Side-chain swaps in a nanobody designed against a Bacteroidota DUF1330 domain-containing protein

The target, a DUF1330 domain-containing protein: MQLIQIFLPLIEKETKDFARNLYTEIRKELMENFGGITTYTRSPATGLWKEESDKTVKDKIIIYEVMAEDLNRDWWKQYKQNLEEQFQQDEIIIRTWKIDVL

The starting nanobody: QVQLQESGGGLVAAGGSLRLSCAASGNIDNLNIMGWYRQAPGKERELVASILRNGYADYADSVKGRFTISRDNAKNTVYLAMASLKPEDTAVYYCAALSFSREGGRSFAVDVNLYWGQGTQVTVSS

Co-folded model of the target and the binder:
């Protein structure tokens, strides 16, 4: 099994309803292709450099996680490019590693 | 640096239809989300509909099935086709657009710019 994590930008709360459509579309796409998704609505306790901000404890990073039997590199390369275009980012971080699901 | 210009508002009888348009100008290549809010007298501004660059649309429950949002990316214009209008739809309708500021090398934080039109009045008479 491959565990795949997508690090998505956090969009500010004053635009929450307006931006929700973007994340809903991503969740729908991942559900359709992988049959399941785990969402993490806040940053793990990440770099110490973020603890000094009164904003760092509140959902700074959105992580979407899926599992797949095989890593379809061509599909993920295309989907990564789609996400980069959608968020106007030079790079959207997607990381993966092998896992055993008991 | 983005200007939004609404048109198509007015007075219409209940059960009637209107089509709102909103044209964007200025530095517009990165308008990722466009949509419509409305504000009735004495109420808070509420999201009516939104549409992504790829055409994925979402609607408030109160307008689902009656309103249709669409966009023309080549013209940077968003439309709201409103059908089966009710007096409760009476409001000032505001065009809104969200752009992402691009930063090389960043992957976690996005600067967003939210733009508003001046609003167009829709009045539905009973």
């Amino acid at each position: 099994m491959q565990l795949i994590q997508i690090f998505l930008p956090l969009i500010e709360k004053e635009t929450k309803d307006f931006a929700r459509n973007l994340y809903t579309e991503i969740r729908k796409e991942l559900m359709e292709n992988f049959g399941g998704i785990t969402t993490y609505t806040r940053s793990p306790a990440t770099g110490l450099w973020k603890e000094e901000s009164d904003k760092t404890v509140k959902d700074k990073i959105i992580i979407y996680e899926v599992m797949a039997e095989d890593l379809n590199r061509d599909w993920w390369k295309q989907y990564k490019q789609n996400l980069e275009e959608q968020f106007q980012q030079d790079e959207i971080i997607i990381r993966t590693w092998k896992i055993d699901v008991l | 640096q983005v200007q939004l210009q609404e048109s198509g508002g007015g007075l219409v009888a209940a059960g009637g239809s209107l089509r709102l348009s909103c044209a964007a100008s200025g530095n517009i290549d990165n308008l990722n989300i466009m949509g419509w809010y409305r504000q009735a007298p004495g109420k808070e501004r509420e999201l009516v509909a939104s549409i992504l660059r790829n055409g994925y649309a979402d609607y408030a429950d109160s307008v689902k099935g009656r309103f249709t949002i669409s966009r023309d990316n080549a013209k940077n214009t968003v439309y709201l086709a409103m059908a089966s209008l009710k007096p409760e739809d009476t409001a000032v309708y505001y065009c809104a657009a969200l752009s992402f500021s691009r930063e090389g090398g960043r992957s976690f934080a996005v600067d967003v710019n939210l733009y508003w039109g001046q609003g167009t009045q829709v009045t539905v008479s009973s």

The site combined a helical face of the target, including F18, N21, L22 and E25, with a helix end and loop at Q86 to D90 and nearby strands. At the start, the nanobody's framework and CDRs surrounded target F18, CDR2 lay along the helix, and CDR3 reached the loop and strands. Numbering is sequential along each chain, without an antibody scheme.

All structures and outcomes here were computed, and only experiments could confirm them. Each design was compared with the parent sequence, meaning the best one up to that point.

G35R+N54Y ranked worse than the starting sequence. G35 in CDR1 had only grazed target F18, and N54 in CDR2 had grazed target E25 and Q86. The variant could not be placed reliably. Both swaps added considerable bulk, so crowding was plausible at either position.

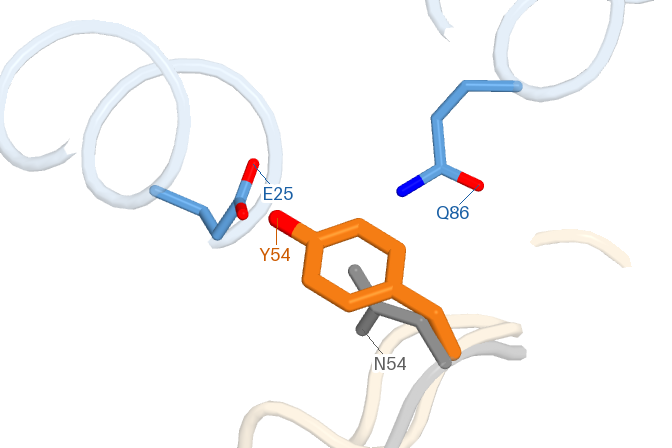
N54Y is overlaid on the earlier pose near target E25 and Q86, with the old side chain gray, the new one orange and target residues blue. Only one of the repeated predictions is pictured each time, with dashes for its possible hydrogen bonds; the text goes by what most predictions agree on, which may be fewer bonds.

I33L+V110Y+L114F also ranked worse. Binder L33 still met target F18 and A19, and binder F114 still met target T15 and F18. In CDR3, Y110 kept target P9, lost Q89 and hydrogen-bonded to the L10 backbone. With so much preserved, the contacts did not explain the decline.

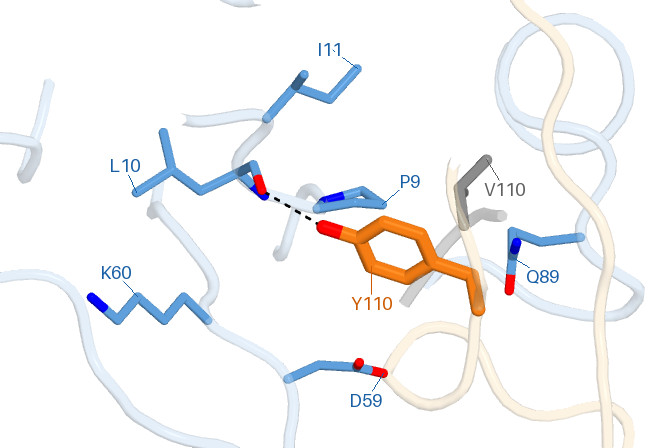
V110Y is shown with target P9, L10, I11 and Q89.

With N32D+L52D, the ranking was far worse. N32 in CDR1 had hydrogen-bonded to the target Q86 backbone, and L52 in CDR2 had rested against target N21, L22 and E25. No dependable pose emerged. Aspartate at 52 probably removed nonpolar contact while bringing a negative charge near target E25, although binder D32 may have contributed.

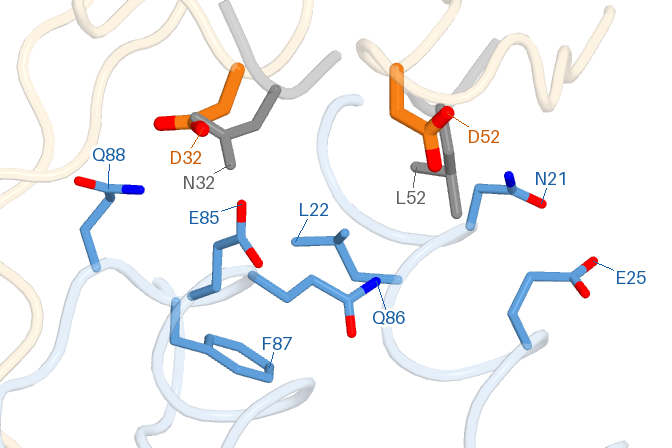
L52D and N32D are shown with target N21, L22, E25 and Q86.

N32Y+G35W ranked far worse too, and its binding geometry was uncertain. Both swaps put large rings into CDR1, one replacing the partner of the target Q86 backbone and the other replacing glycine beside target F18. Tryptophan may have occupied the room that the target's ring needed.

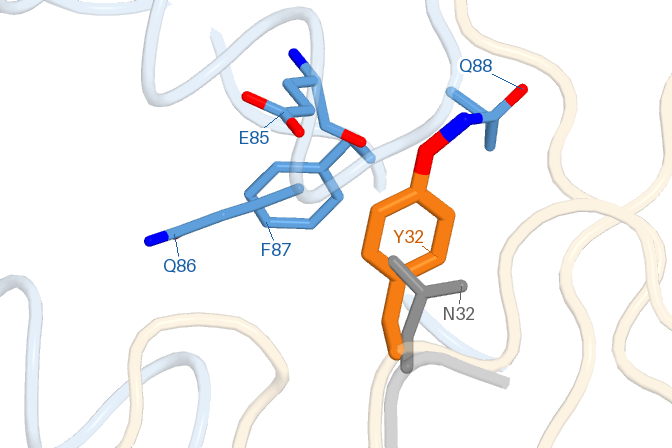
N32Y appears beside target E85, Q86, F87 and Q88.

D58A+F108L left the ranking about the same. Alanine in CDR2 still touched target N21, suggesting that the carboxylate was dispensable. In CDR3, leucine gave up phenylalanine's contacts with target F7 and I93, kept I61, and gained contact and a backbone hydrogen bond with D59, possibly an even trade.

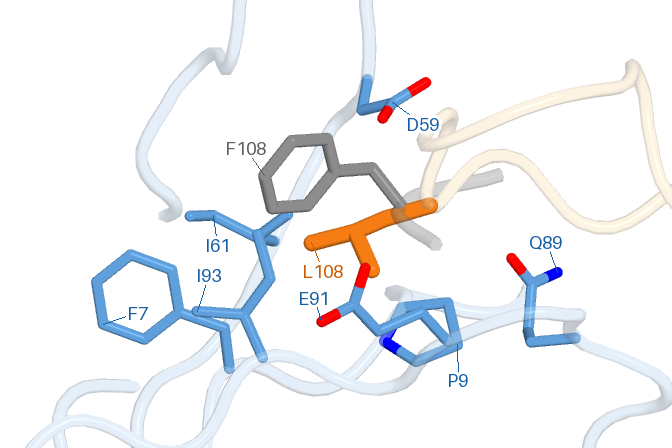
F108L is shown among target F7, D59, I61 and I93.

A96H+L114N, both in CDR3, ranked about level with the parent sequence. H96 kept alanine's contact with target F18 and also reached T15. N114 exchanged leucine's packing against those residues for a hydrogen bond to target T15, while binder F100 lost target Q86. This edge of the pocket apparently tolerated polar side chains.

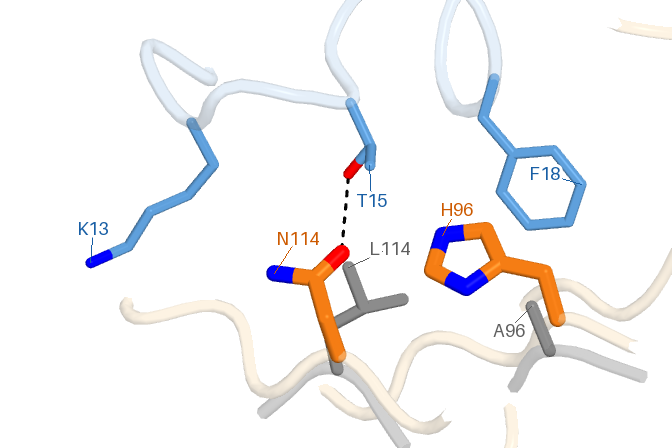
L114N and A96H are shown with target K13, T15 and F18.

G35E+G105Y ranked worse. Where the binder's glycines had made only faint contact, E35 pressed against target F18 and Y105 in CDR3 against target D90. However, binder I33, L47 and S50 all lost target F18, with S50 shifting to target N21. Glutamate seemed to displace the ring from its pocket, so a new contact may have cost better ones.

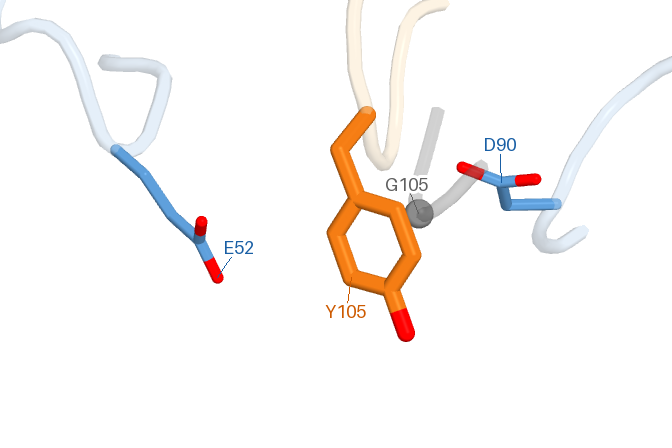
G105Y appears with target E52 and D90.

A57D+E103D made little difference to the ranking. Position 57 in CDR2 lost its slight touch on target N21, while D103 in CDR3 brushed target Q89, where glutamate had no consistent partner. Binder R102 gained a hydrogen bond to target Q88. Both swaps looked peripheral.

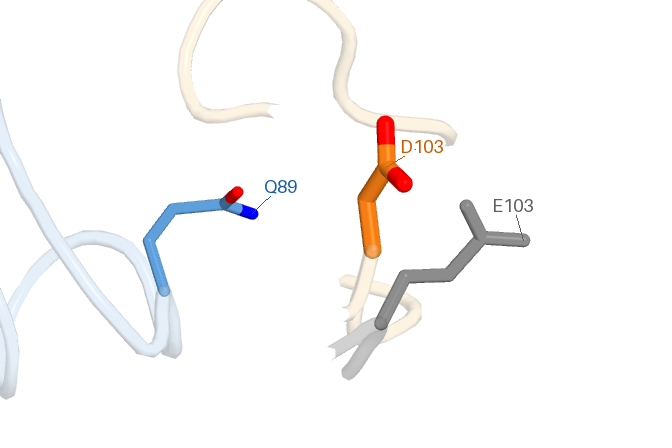
E103D is shown near target Q89.

I51Q+L52S, adjacent swaps in CDR2, ranked worse. Position 51 only skimmed target N21 with either side chain. At 52, serine hardly reached target N21, L22 and E25, which leucine had covered. Losing that nonpolar bulk was the likelier cause, though glutamine at 51 could have disturbed the nanobody's own packing.

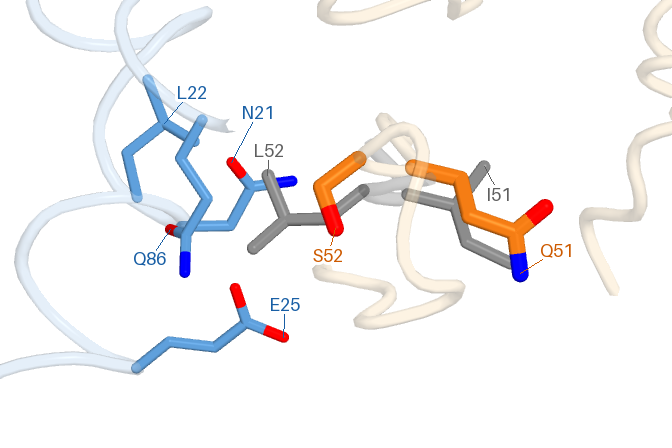
L52S and I51Q are shown with target N21, L22 and E25.

For F100I+S107A, both in CDR3, the ranking was essentially unchanged. Isoleucine kept target F87 and Q88 but gave up I11, L22 and Q86, and position 107 moved from target I93 to W49. Binder I33 picked up target L22 and binder R106 reached target V57 and the K58 backbone, while binder D58 lost target N21. The gains may have offset the losses, and the starting nanobody remained the parent sequence.

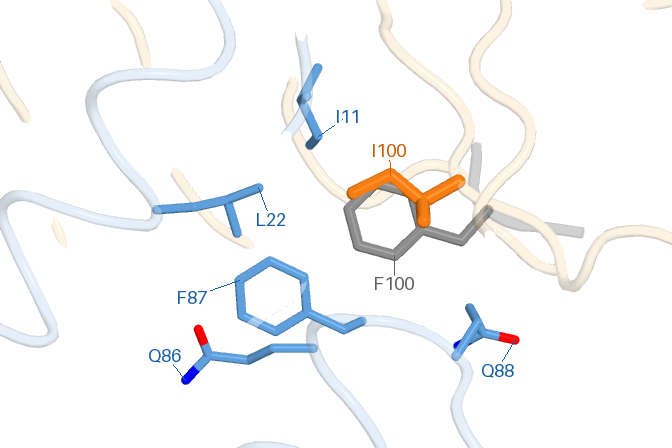
F100I is shown with target I11, L22, Q86, F87 and Q88.

Y56F+E103K ranked better and became the parent sequence. In CDR2, F56 kept tyrosine's backbone hydrogen bond to target N21 and its packing along N21, T24, E25 and K28, so the hydroxyl appeared unnecessary. Binder K103 formed new backbone-to-backbone hydrogen bonds with target Q88 and D90, and binder I33 reached target L22. Reversing the charge may have eased the approach to acidic target D90, but neither swap was tested alone.

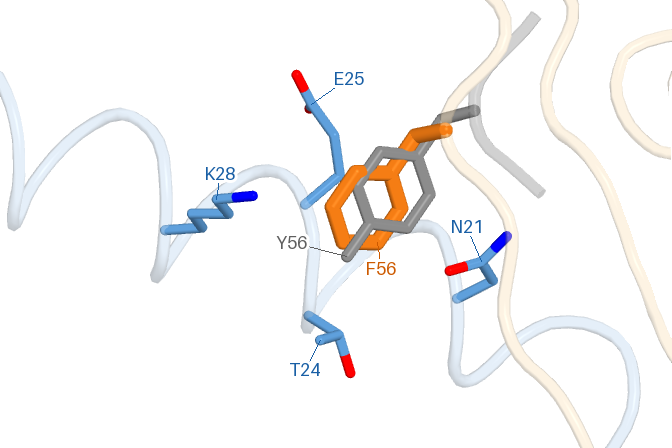
Y56F appears beside target N21, T24, E25 and K28.

S50Y+K103R+G104S ranked far worse than this new parent. S50 in CDR2 had sat against target F18, while in CDR3, K103 had bonded to the target loop and G104 had grazed target D90. The variant had no reliable placement. Since arginine preserved the positive charge, the stronger suspect was tyrosine crowding target F18, although losing glycine could also have strained CDR3.

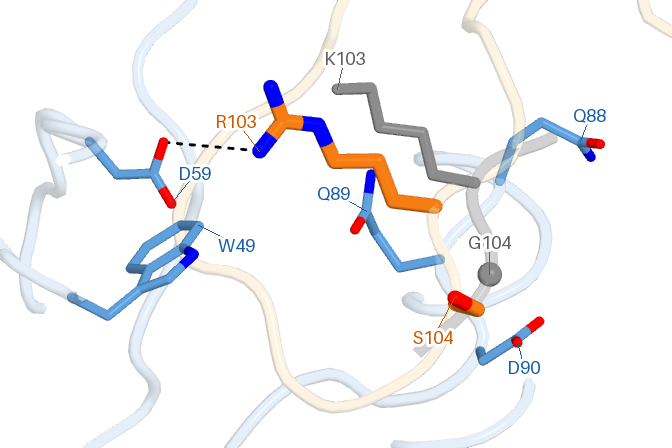
K103R and G104S are shown with target Q88, Q89 and D90.

N32Q+S50N ranked better, and both swaps were carried forward. Binder Q32 lost the hydrogen bond to the target Q86 backbone and only brushed that region. Binder N50 kept serine's contact with target F18, added contact with N21, and hydrogen-bonded to both N21 and the F18 backbone. Binder K103 also gained target Q89, while binder I33 lost target L22. A small amide can both donate and accept hydrogen bonds, which made N50 the more plausible source of the gain.

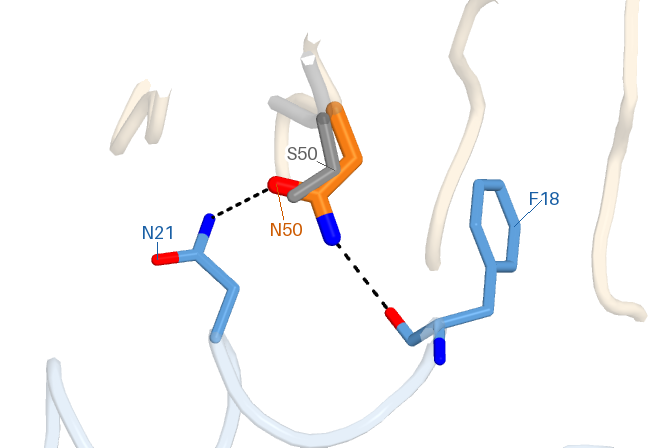
S50N is shown with target F18 and N21.

With R102P+K103I in CDR3, the design ranked worse. R102 had formed salt bridges with target E85 and D90 and leaned on Q88, whereas proline merely skimmed Q88. Binder I103 kept the backbone bond to target Q88 but lost Q89 and D90. Removing two positive charges beside an acidic patch probably hurt, and proline may also have restricted the loop.

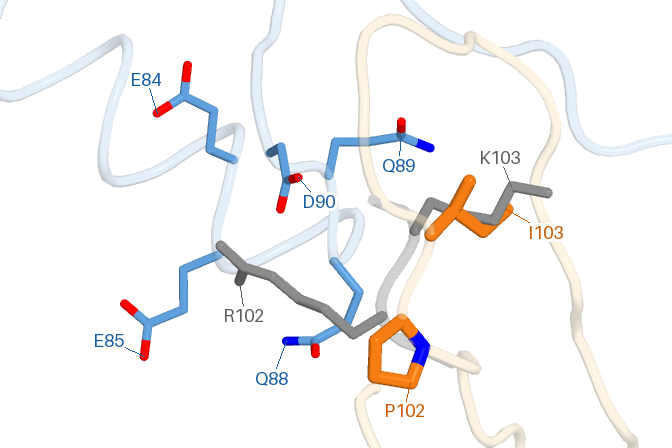
K103I and R102P appear with target E85, Q88, Q89 and D90.

D58E+K103I+S107P ranked about the same as the parent sequence. Binder E58 kept the salt bridge to target R20 that aspartate made in this parent and added a hydrogen bond to target T24. Binder I103 lost steady contact with the target, and P107 traded a hydrogen bond to target D59 for contact with I93. A new salt bridge from binder R106 to target D59 may have helped compensate. Lysine at 103 thus seemed replaceable, pointing toward R102P in the previous decline.

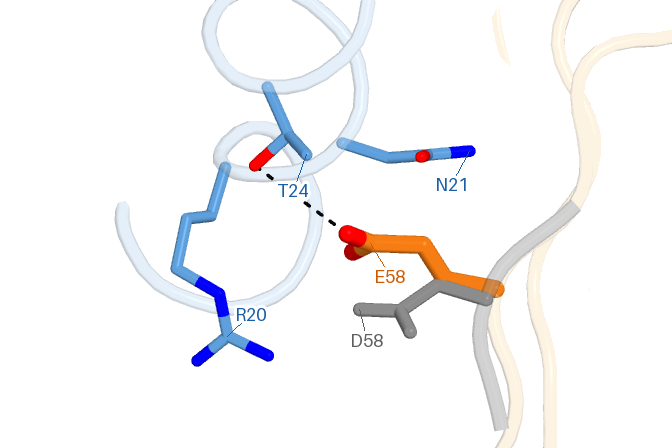
D58E is shown with target R20, N21 and T24.

I33V+D58Y+F100I ranked better and took over as the parent sequence. Binder V33 kept target F18 and exchanged A19 for L22. Binder Y58 stayed against target N21 without the R20 salt bridge, and binder I100 kept target F87 and Q88 while releasing I11 and L22. Binder L98, R102 and V112 gained packing with target A19, D90 and I11, respectively, while binder K103 lost its loop contacts. The smaller branched side chains may have let the surfaces settle together, but the credit could not be divided, and F100I had earlier been part of a neutral design.

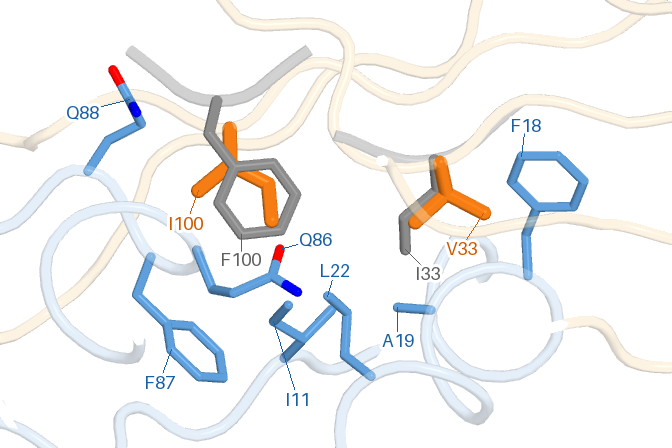
F100I and I33V are shown with target I11, F18, A19, L22, F87 and Q88.

G35K+F56W ranked far worse, with no trustworthy pose. Lysine replaced the binder glycine beside target F18, and tryptophan enlarged the ring that had lain along target N21, T24, E25 and K28. Arginine, tryptophan, glutamate and lysine at 35 had each appeared in a worse design, suggesting a lack of room there, though tryptophan at 56 could have added to the damage.

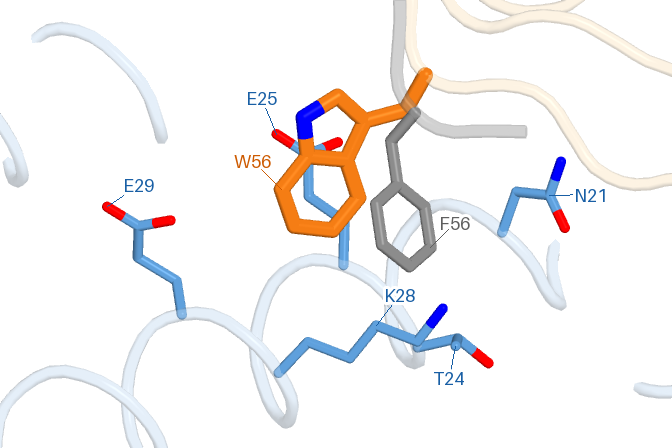
F56W appears with target N21, T24, E25, K28 and E29.

F56L+A57Y in CDR2 gave a far worse ranking as well. Leucine retained only target E25, losing the packing with N21, T24 and K28 and the backbone hydrogen bond to N21. Binder Y57, like alanine, only grazed target N21. Binder N30, V33 and L52 each lost a contact too. A broad, flat ring at 56 probably helped seat CDR2 along the helix in a way leucine could not.

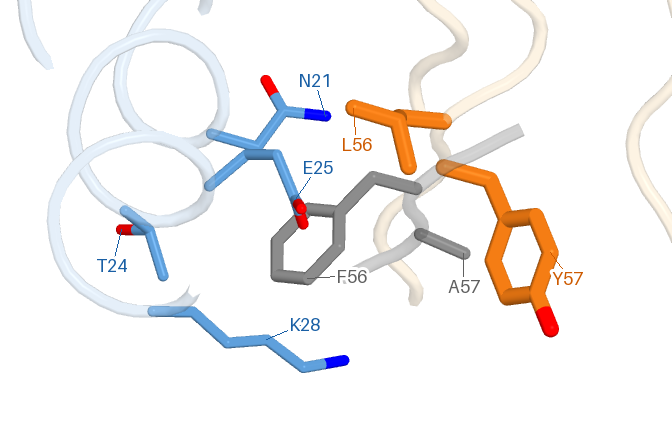
F56L and A57Y are shown with target N21, T24, E25 and K28.

N50S+S107P ranked worse than the parent sequence. Serine at binder position 50 still touched target F18 but made neither of asparagine's hydrogen bonds. Binder P107 rested on target W49, and binder positions 107 and 108 both lost their hydrogen bonds to target D59, although binder R106 gained a salt bridge to target E51. Because S107P had been tolerated in another combination, the result supported a role for N50 without isolating it.

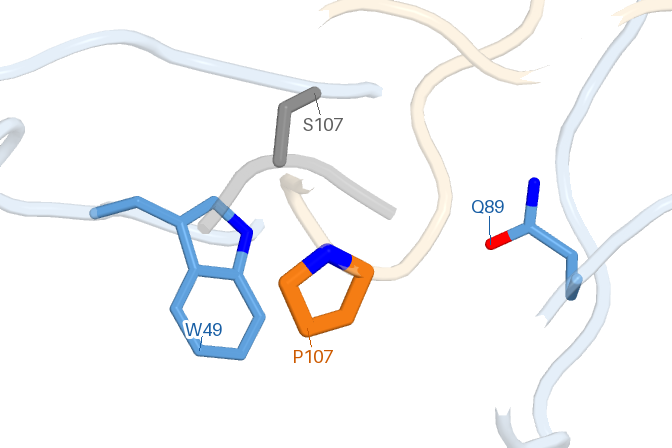
S107P is shown near target W49 and Q89, with the old binder overlaid on the new pose.

The best design overall was the one produced by I33V+D58Y+F100I. Relative to the start it carried N32Q+I33V+S50N+Y56F+D58Y+F100I+E103K and ranked far better, with moderate confidence in its predicted interface.

The final nanobody: QVQLQESGGGLVAAGGSLRLSCAASGNIDNLQVMGWYRQAPGKERELVANILRNGFAYYADSVKGRFTISRDNAKNTVYLAMASLKPEDTAVYYCAALSISRKGGRSFAVDVNLYWGQGTQVTVSS

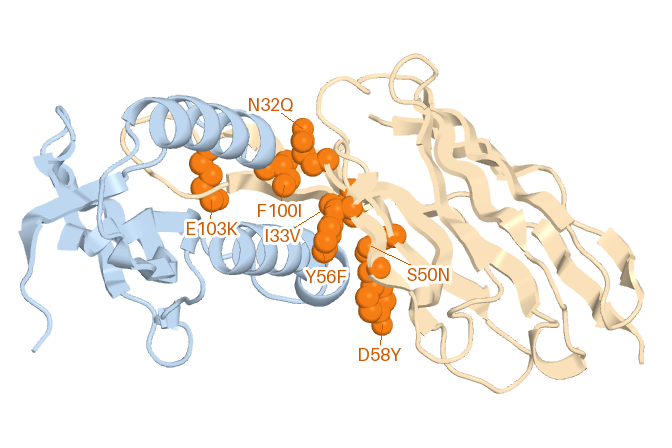
The final complex is shown with the target pale blue, the binder pale orange and the side chains that differ from the start as orange spheres.

For this target, the predictions favored a mostly nonpolar pocket around target F18, built from binder V33, Y37, L47, A96, L98 and L114, with glycine at 35 apparently leaving room for the ring. Along the helix, they favored a small amide at binder 50 to hydrogen-bond with target N21 and the F18 backbone, leucine at 52 and a phenyl ring at 56. In CDR3, they favored a hydrophobic residue at 100 against target F87 and Q88 and arginine at 102 near target D90, with binder F108, V110 and V112 covering the neighboring strands and loop. Binder positions 58, 96, 103, 107, 108 and 114 accepted different side chains in at least some combinations.

The predictions disfavored designs with bulky or charged residues at binder 35, tyrosine at 50, small polar or acidic residues at 52, leucine or tryptophan at 56, or proline at 102. Every design combined several swaps, so these preferences for single positions remain inferences.